# Substitutions in a nanobody modelled against a Pseudomonadota coil-containing protein

Target, a coil-containing protein from a Pseudomonadota bacterium, possibly a single domain: MKYLKIDKCEAFNRRVSELAQARSMEPPREQNTLDLLEVMVNGMPQGGFDPATMKKRLRLMDVIEQARTNGMADQVGFEDADFEELKACAKSAKWVMLSADIVALTDEIEAGGSGS

Starting nanobody: EVQLVESGGGLVQAGGSLGLSCSASGLIFSDNDMGWYRQAPGKQREFVARISPSGSTKYADTVKGRFTISRDNAKNTVYLQMNSLKPEDTAVYYCSSVNRFFFEYWGQGTLVTVSS

Co-folded model of the target and the binder:
């Protein structure tokens, strides 16, 4: 099992609020690590999804959703094989804004999270 | 895959009314800021209207008082009611979606022609 911390992503939310204000848009609800992971996992690989990759991505989304429904979790755990797919997601993810929280999460994933 | 499909375009006489709709799939509709833009021949695409997840609206000055944007989250659909149409309203109308990470998605457009 590999674990990632669930943080409030304050820098990301501040940037989102700035972008919303600049476009006269309602700011979105506050987002955390699980929301950023969701973006990474939903990124389409070059050439699309093969069935094996699709199955792994769906397992990652199930883990994220279960952690979200826990409500009070301070970390999210992945099986080792699933964490390797998460590394691939983080490497290929594309973002539309600069954020220290995105970089920190990417670095945490590449470092292997915290083991158990 | 995100898909936005506009419908309801057509030919209408000046002073008339026309309703557009945009059906969305592959996204969490209730979390998205939905909008309409238009592009007249030889002009840049311009903002028409937007509606936030909470129902807050914004309109371009050129359409304020004549156009009404609304949404139906149960049907994943956003609407644009256009009244008191003018020849200057002739354009291809595009549905847009901005999610809580500021990724933007666009429909293919529907042509509205207002004849004098």
């Amino acid at each position: 099992m590999k674990y990632l911390k669930i943080d409030k992503c304050e820098a990301f939310n501040r940037r989102v609020s700035e972008l919303a204000q600049a476009r006269s848009m309602e700011p979105p609800r506050e987002q955390n690590t699980l929301d950023l992971l969701e973006v990474m996992v939903n990124g389409m690989p070059q050439g699309g999804f093969d069935p094996a990759t699709m199955k792994k991505r769906l397992r990652l989304m199930d883990v994220i959703e279960q952690a979200r429904t826990n409500g009070m979790a301070d970390q999210v755990g992945f099986e080792d094989a699933d964490f390797e797919e998460l590394k691939a997601c983080a490497k290929s993810a594309k973002w539309v804004m600069l954020s220290a929280d995105i970089v920190a999460l990417t670095d945490e994933i590449e470092a292997g999270g915290s083991g158990s | 895959e995100v898909q936005l499909v506009e419908s309801g375009g057509g030919l209408v006489q000046a002073g008339g009314s026309l309703g557009l709709s945009c059906s969305a799939s592959g996204l969490i509709f209730s979390d998205n800021d939905m909008g309409w833009y238009r592009q007249a021949p030889g002009k840049q695409r311009e903002f028409v209207a937007r509606i936030s997840p909470s129902g807050s609206t914004k309109y371009a000055d050129t359409v304020k008082g004549r156009f009404t944007i609304s949404r139906d989250n149960a049907k994943n659909t956003v609407y644009l009611q256009m009244n008191s149409l003018k020849p200057e309203d002739t354009a291809v109308y595009y549905c847009s979606s901005v999610n809580r990470f500021f990724f933007e998605y666009w429909g293919q457009g529907t042509l509205v022609t207002v004849s004098s």

The target site comprised a hydrophobic helical surface (Phe12, Val16, Leu19, Ala20, Val39), a stretch from Arg23 to Gln31, the acidic Asp35 and Glu38, and a loop from Lys94 to Met97. Structures and binding changes were computed, with a structure prediction model rating each interface, and nothing was measured. Each variant was compared with its parent, the best design at that point. Numbering is sequential along each chain, not an antibody scheme.

## Serine 52 to tyrosine, arginine 100 to histidine

This variant was expected to be a far weaker binder and had no reliable pose. In the parent, CDR2 Ser52 hydrogen-bonded to target Glu26, while CDR3 Arg100 formed salt bridges with target Asp35 and Glu38. Histidine is shorter and mostly neutral, and tyrosine is bulky, so either could have been responsible.

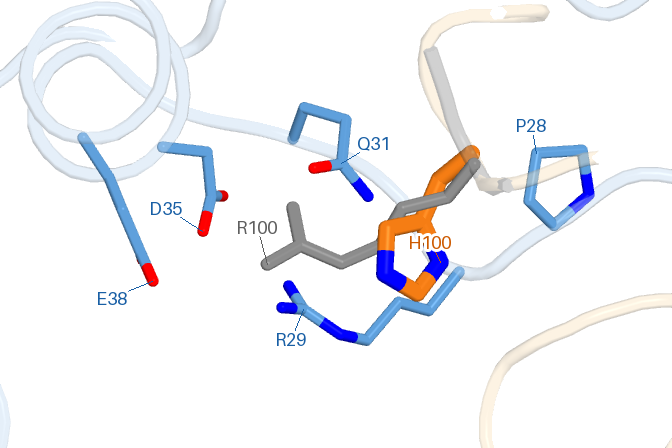
Arginine 100 to histidine near target Gln31, Asp35 and Glu38, with the old side chain gray, the new orange and target residues blue. Dashes in these pictures mark polar contacts in a single prediction; some don't hold up in repeat predictions, and the text doesn't count them.

## Phenylalanine 102 to tyrosine

The model made binding much less likely and could not place the nanobody with confidence. Phe102, in CDR3, had rested against target Val16, Leu19, Ala20, Arg23 and Met25. This largely nonpolar pocket probably had no room or partner for a hydroxyl.

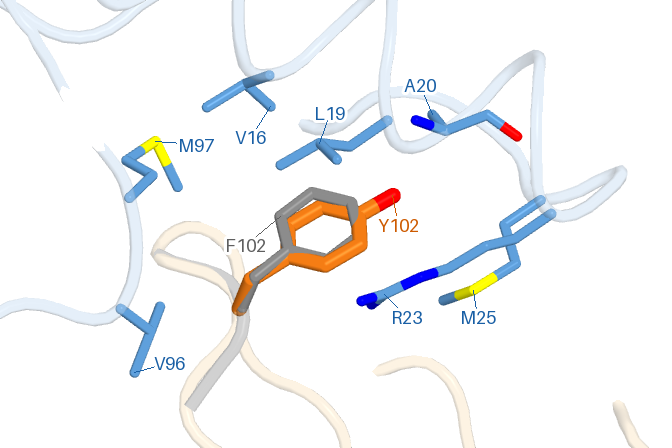
Phenylalanine 102 to tyrosine beside target Val16, Leu19, Ala20 and Met25.

## Serine 52 to aspartate, serine 54 to glycine, phenylalanine 102 to tyrosine

A far weaker binder was again expected, with no dependable pose. Both CDR2 serines had hydrogen-bonded to target Glu26, which aspartate might repel. Tyr102 alone had already caused a large drop, so the serine substitutions could not be judged.

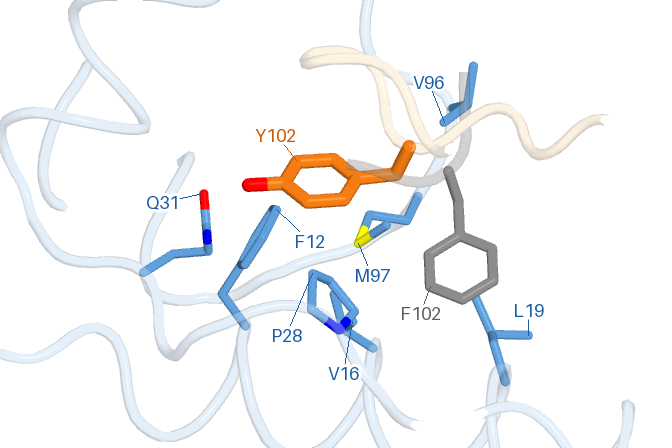
Phenylalanine 102 to tyrosine near target Phe12, Val16 and Leu19.

## Arginine 50 to tryptophan

Binding became far less likely by the model, and the pose was uncertain. CDR2 Arg50 had hydrogen-bonded to the backbone of target Arg23 and lain against Met25. The broad, rigid indole may have fitted that space poorly.

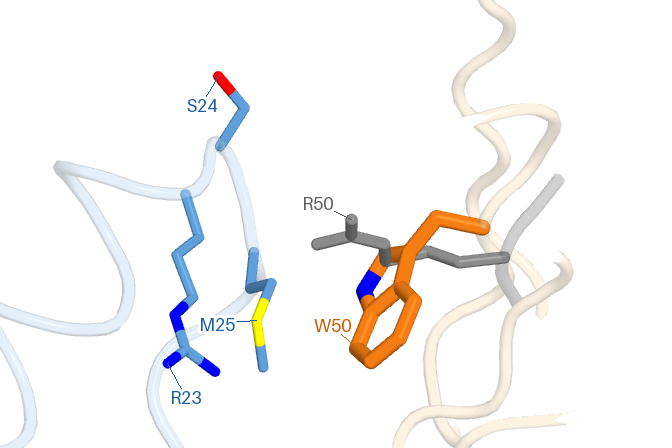
Arginine 50 to tryptophan beside target Arg23, Ser24 and Met25.

## Aspartate 33 to tyrosine, arginine 50 to tyrosine, lysine 58 to arginine

This combination was expected to bind more strongly and became the parent. Tyr33 (CDR1) and Tyr50 retained contact with target Met25, and each added a hydrogen bond to the Glu26 backbone. CDR2 Arg58 bonded to the backbone of target Arg23 and Ser24, where lysine had reached only Ser24. Binder Ser56 also gained a bond to Glu26.

Tyrosine plausibly suited this loop because its ring can cover methionine while its hydroxyl reaches the backbone, although no substitution was isolated.

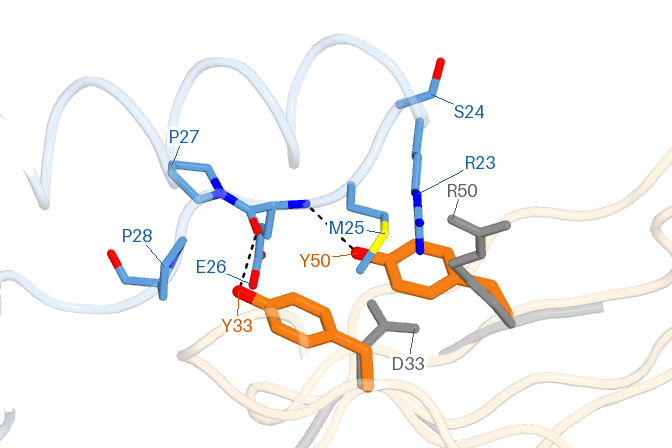
Arginine 50 to tyrosine and aspartate 33 to tyrosine around target Met25 and Glu26.

## Tyrosine 33 to aspartate, serine 52 to glutamate, asparagine 99 to aspartate

The model judged this variant much less likely to bind and found no trustworthy pose. It removed the Tyr33 ring from target Met25 and added negative charge near target Glu26, suggesting both poorer packing and repulsion. CDR3 Asn99 had made no consistent target contact.

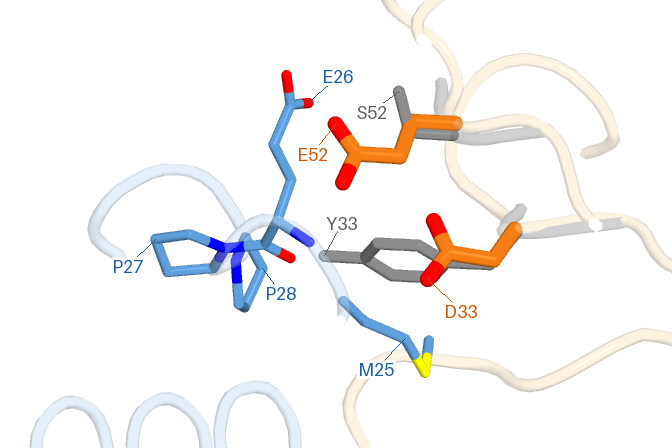
Tyrosine 33 to aspartate and serine 52 to glutamate, overlaid on the parent's pose near target Met25 and Glu26.

## Serine 54 to glutamine, arginine 58 to lysine, phenylalanine 102 to tyrosine

Much weaker binding was expected, and placement was unreliable. The substitutions altered the Ser54 bond to target Glu26 and the Arg58 bonds to the target backbone, but a hydroxyl in the nonpolar pocket at binder position 102 could have been sufficient.

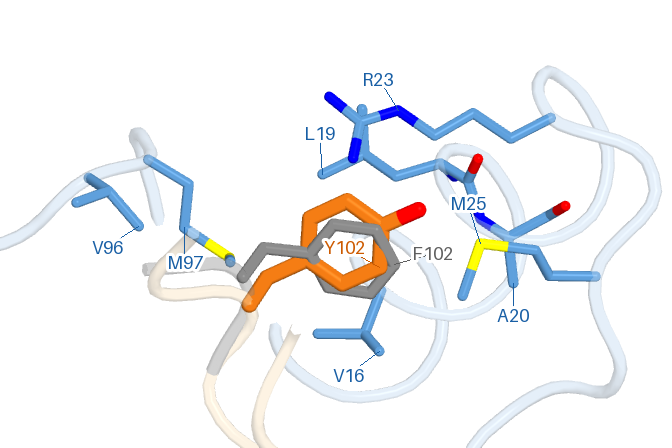
Phenylalanine 102 to tyrosine among target Val16, Leu19, Ala20 and Met25.

## Tyrosine 33 to phenylalanine, glutamate 104 to tyrosine

This pair was far less likely to bind, by the model, which settled on no pose. Phenylalanine lacked the hydroxyl available for bonding to the target Glu26 backbone, and replacing CDR3 Glu104 removed the charge that paired with target Arg23. Either loss may have mattered.

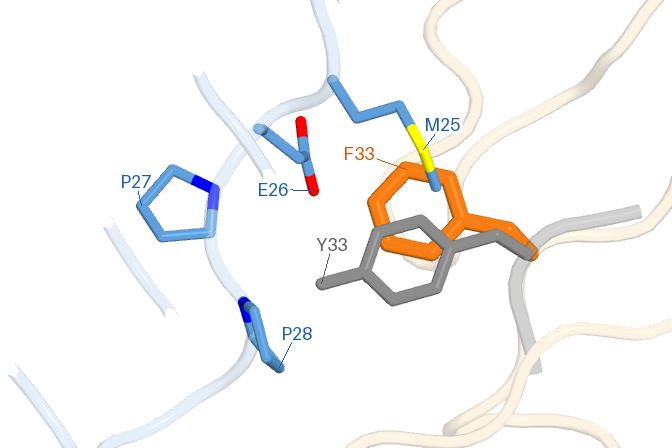
Tyrosine 33 to phenylalanine beside target Met25 and Glu26.

## Serine 52 to glycine

The variant was expected to be a stronger binder and was carried forward. Gly52 gave up the serine's hydrogen bond and only grazed target Glu26. However, binder Pro53 now lay against Glu26, and the Ser54 backbone bonded to it. Removing the side chain probably let CDR2 settle more closely around the glutamate.

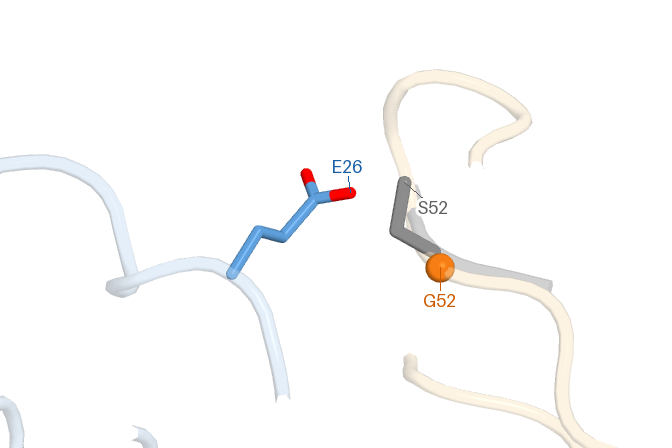
Serine 52 to glycine next to target Glu26.

## Tyrosine 33 to aspartate, tyrosine 50 to arginine, phenylalanine 101 to tyrosine

Binding was less likely by the model. CDR3 Tyr101 kept the phenylalanine's contacts with target Phe12, Gln31, Asp35 and Val39, and added hydrogen bonds to Gln31 and the Asp35 backbone. The reversions at 33 and 50, however, lost the bonds to the target Glu26 backbone and put Arg50 near the like-charged target Arg23, which probably outweighed any gain.

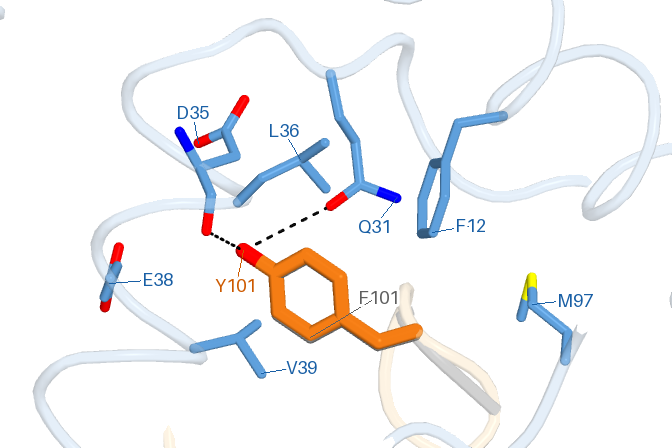
Phenylalanine 101 to tyrosine among target Phe12, Gln31, Asp35 and Val39.

## Tyrosine 33 to aspartate, serine 54 to aspartate, phenylalanine 101 to tyrosine

The expectation was a far weaker binder, without a credible pose. Asp33 and Tyr101 had been compatible with a pose in the preceding variant. Suspicion therefore fell on Asp54, which replaced a hydrogen-bond donor to target Glu26 with a like charge, though position 50 also differed.

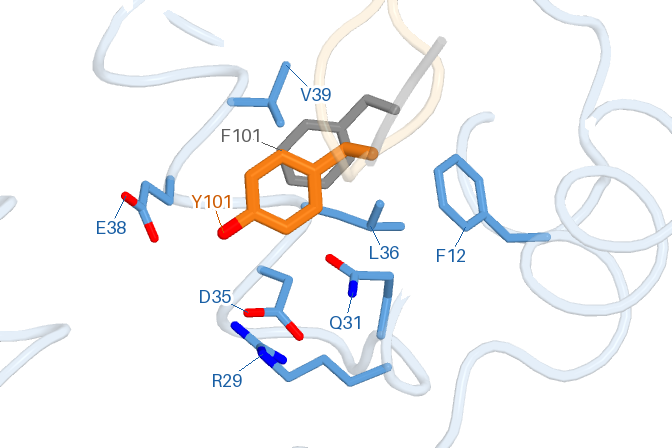
Phenylalanine 101 to tyrosine near target Phe12, Gln31 and Val39.

## Aspartate 31 to glutamate, phenylalanine 101 to valine

The model rated this variant more likely to bind, and it replaced the parent. CDR1 Glu31 preserved the aspartate's salt bridge to target Arg29. Val101 still touched target Phe12 and Val39 but withdrew from Gln31 and Asp35. Binder Arg100 exchanged its Asp35 salt bridge for packing and a backbone hydrogen bond there. The smaller valine may have allowed this rearrangement, but the contacts did not clearly explain the gain or assign it to either substitution.

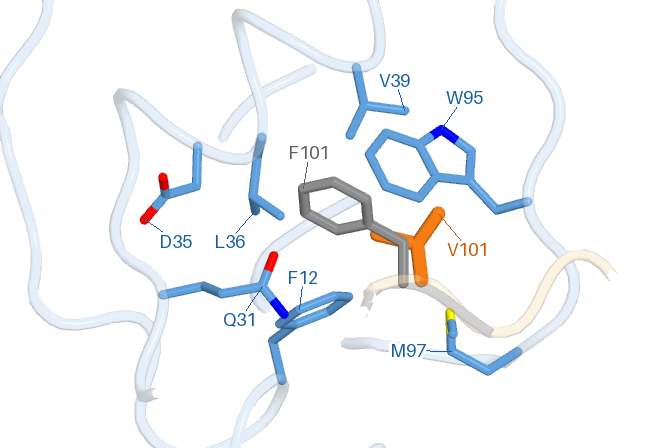
Phenylalanine 101 to valine near target Phe12 and Val39.

## Valine 98 to tryptophan, phenylalanine 102 to methionine

A much weaker binder was expected, and no pose was convincing. Both CDR3 residues had contacted target Met25. Tryptophan may have crowded it, while flexible methionine may have filled the neighboring pocket less well than a flat ring.

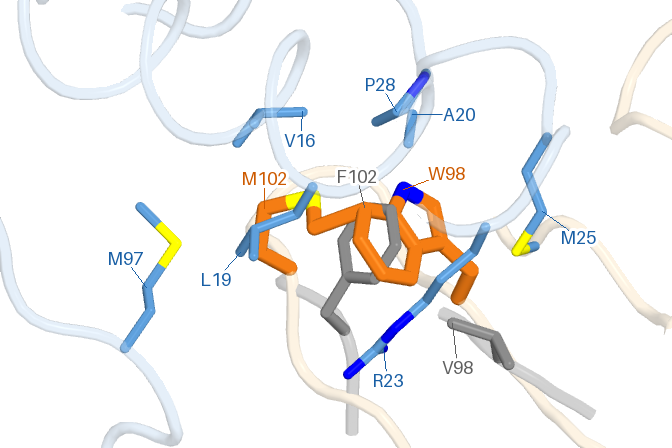
Phenylalanine 102 to methionine and valine 98 to tryptophan near target Val16, Leu19 and Met25.

## Tyrosine 50 to asparagine, arginine 100 to serine, phenylalanine 102 to leucine

By the model, these substitutions made binding far less likely. Asn50 scarcely reached target Met25 and lost the Glu26 backbone bond. Ser100 lost the bonds to target Gln31, Asp35 and Glu38. Leu102 kept Val16 and Leu19 but no longer met Ala20, Met25 or Pro28. Each smaller side chain apparently fell short of its partners.

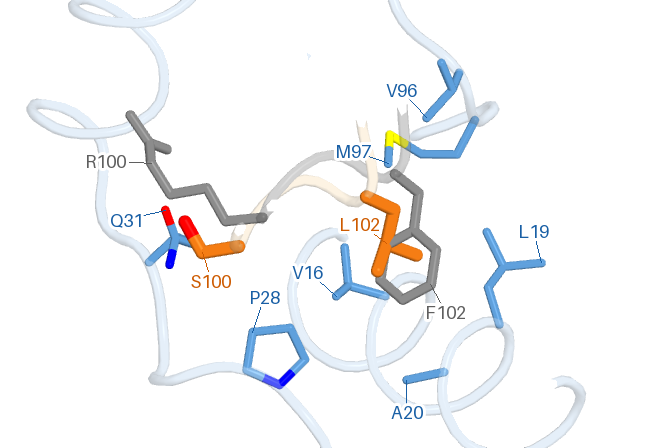
Phenylalanine 102 to leucine and arginine 100 to serine near target Val16, Leu19, Pro28 and Gln31.

## Proline 53 to glutamate, phenylalanine 103 to tryptophan

This variant was expected to bind far more weakly. Glu53 traded the proline's packing on target Glu26 for a hydrogen bond to the Arg29 backbone. CDR3 Trp103 retained target Lys94 and Val96 but lost Trp95, and binder Val98 left Met25. These modest shifts did not fully explain the large drop, though losing proline may have loosened CDR2.

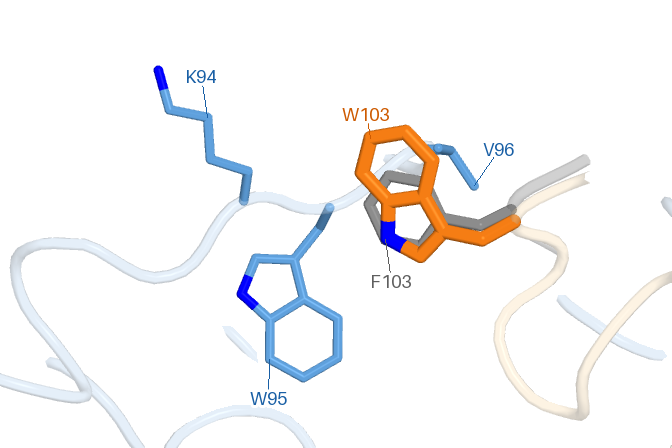
Phenylalanine 103 to tryptophan against target Lys94, Trp95 and Val96.

## Serine 54 to aspartate, valine 101 to isoleucine

The likelihood of binding fell sharply in the model. Ile101 touched target Phe12 and Val39 as valine had. Asp54 lost the serine's hydrogen bonds to target Glu26, and binder Tyr50 and Pro53 also lost their hold on that residue. Charge repulsion was thus the likelier cause, although it was not isolated.

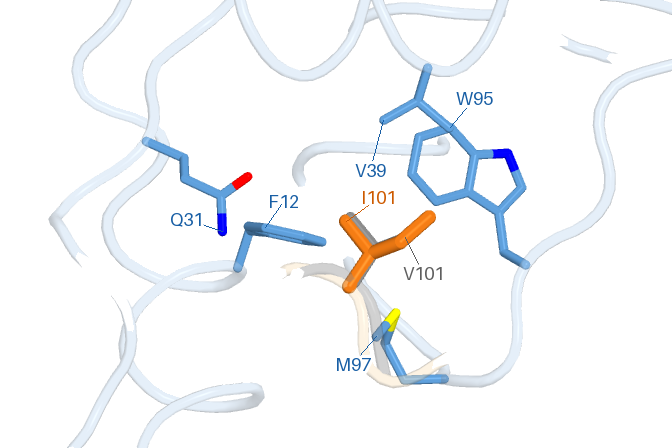
Valine 101 to isoleucine near target Phe12 and Val39.

## Arginine 100 to tyrosine, phenylalanine 103 to leucine, glutamate 104 to glutamine

These CDR3 substitutions gave what was expected to be a far weaker binder. Tyr100 lay against target Gln31 and Val39 but lost the Glu38 salt bridge, and Gln104 lost the one to Arg23. Leu103 reached only Val96 of the target loop. Lost charge pairing and reduced packing could both have contributed.

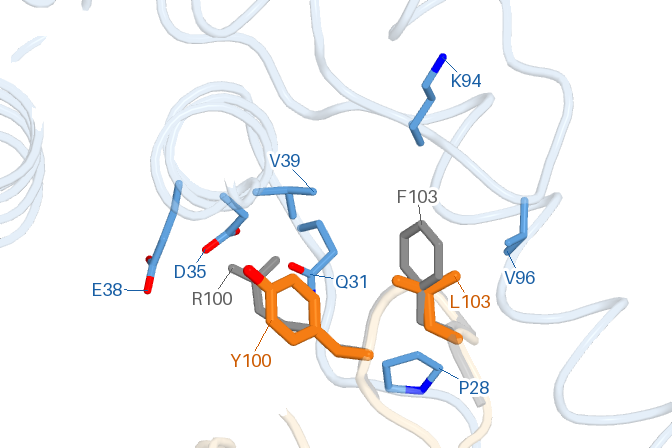
Arginine 100 to tyrosine and phenylalanine 103 to leucine near target Gln31, Glu38, Val39 and Val96.

## Final design and the target's preferences

The best design carried Glu31, Tyr33, Tyr50, Gly52, Arg58 and Val101. It had a confidently modelled interface and was expected to be a far stronger binder than the starting nanobody.

Final sequence: EVQLVESGGGLVQAGGSLGLSCSASGLIFSENYMGWYRQAPGKQREFVAYIGPSGSTRYADTVKGRFTISRDNAKNTVYLQMNSLKPEDTAVYYCSSVNRVFFEYWGQGTLVTVSS

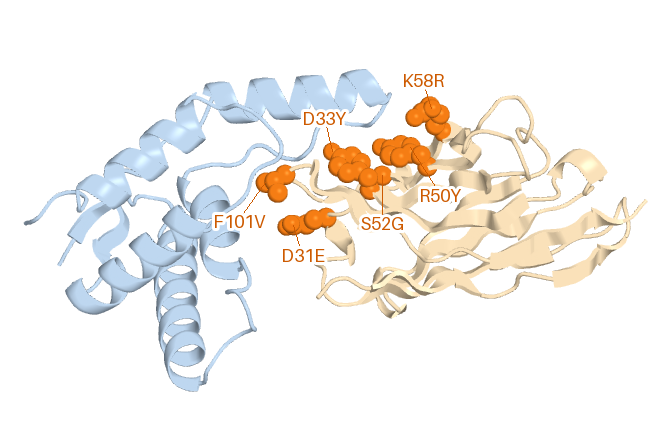
The final complex, with the target pale blue, the binder pale orange and side chains that differ from the start as orange spheres.

In CDR3, the predictions favored phenylalanine at 102 in the pocket formed by target Val16, Leu19, Ala20 and Met25, and at 103 against Lys94 to Val96. Valine sufficed at 101, facing Phe12 and Val39. Around this hydrophobic core, they favored complementary charges: binder Arg100 with target Glu38, Glu104 with Arg23, and an acidic residue at 31 with Arg29.

Along target Arg23 to Glu26, they favored tyrosines at 33 and 50 and arginine at 58, all able to bond to the backbone. Glu26 was best accommodated by glycine at 52, proline at 53 and small hydroxyl donors at 54 and 56.

The clearest substitutions to avoid, each tested alone, were tyrosine at 102 and tryptophan at 50. On evidence from combined substitutions only, the predictions also disfavored acidic residues at 52 to 54, replacing Arg100 or Glu104, and aliphatic side chains in place of Phe102 or Phe103.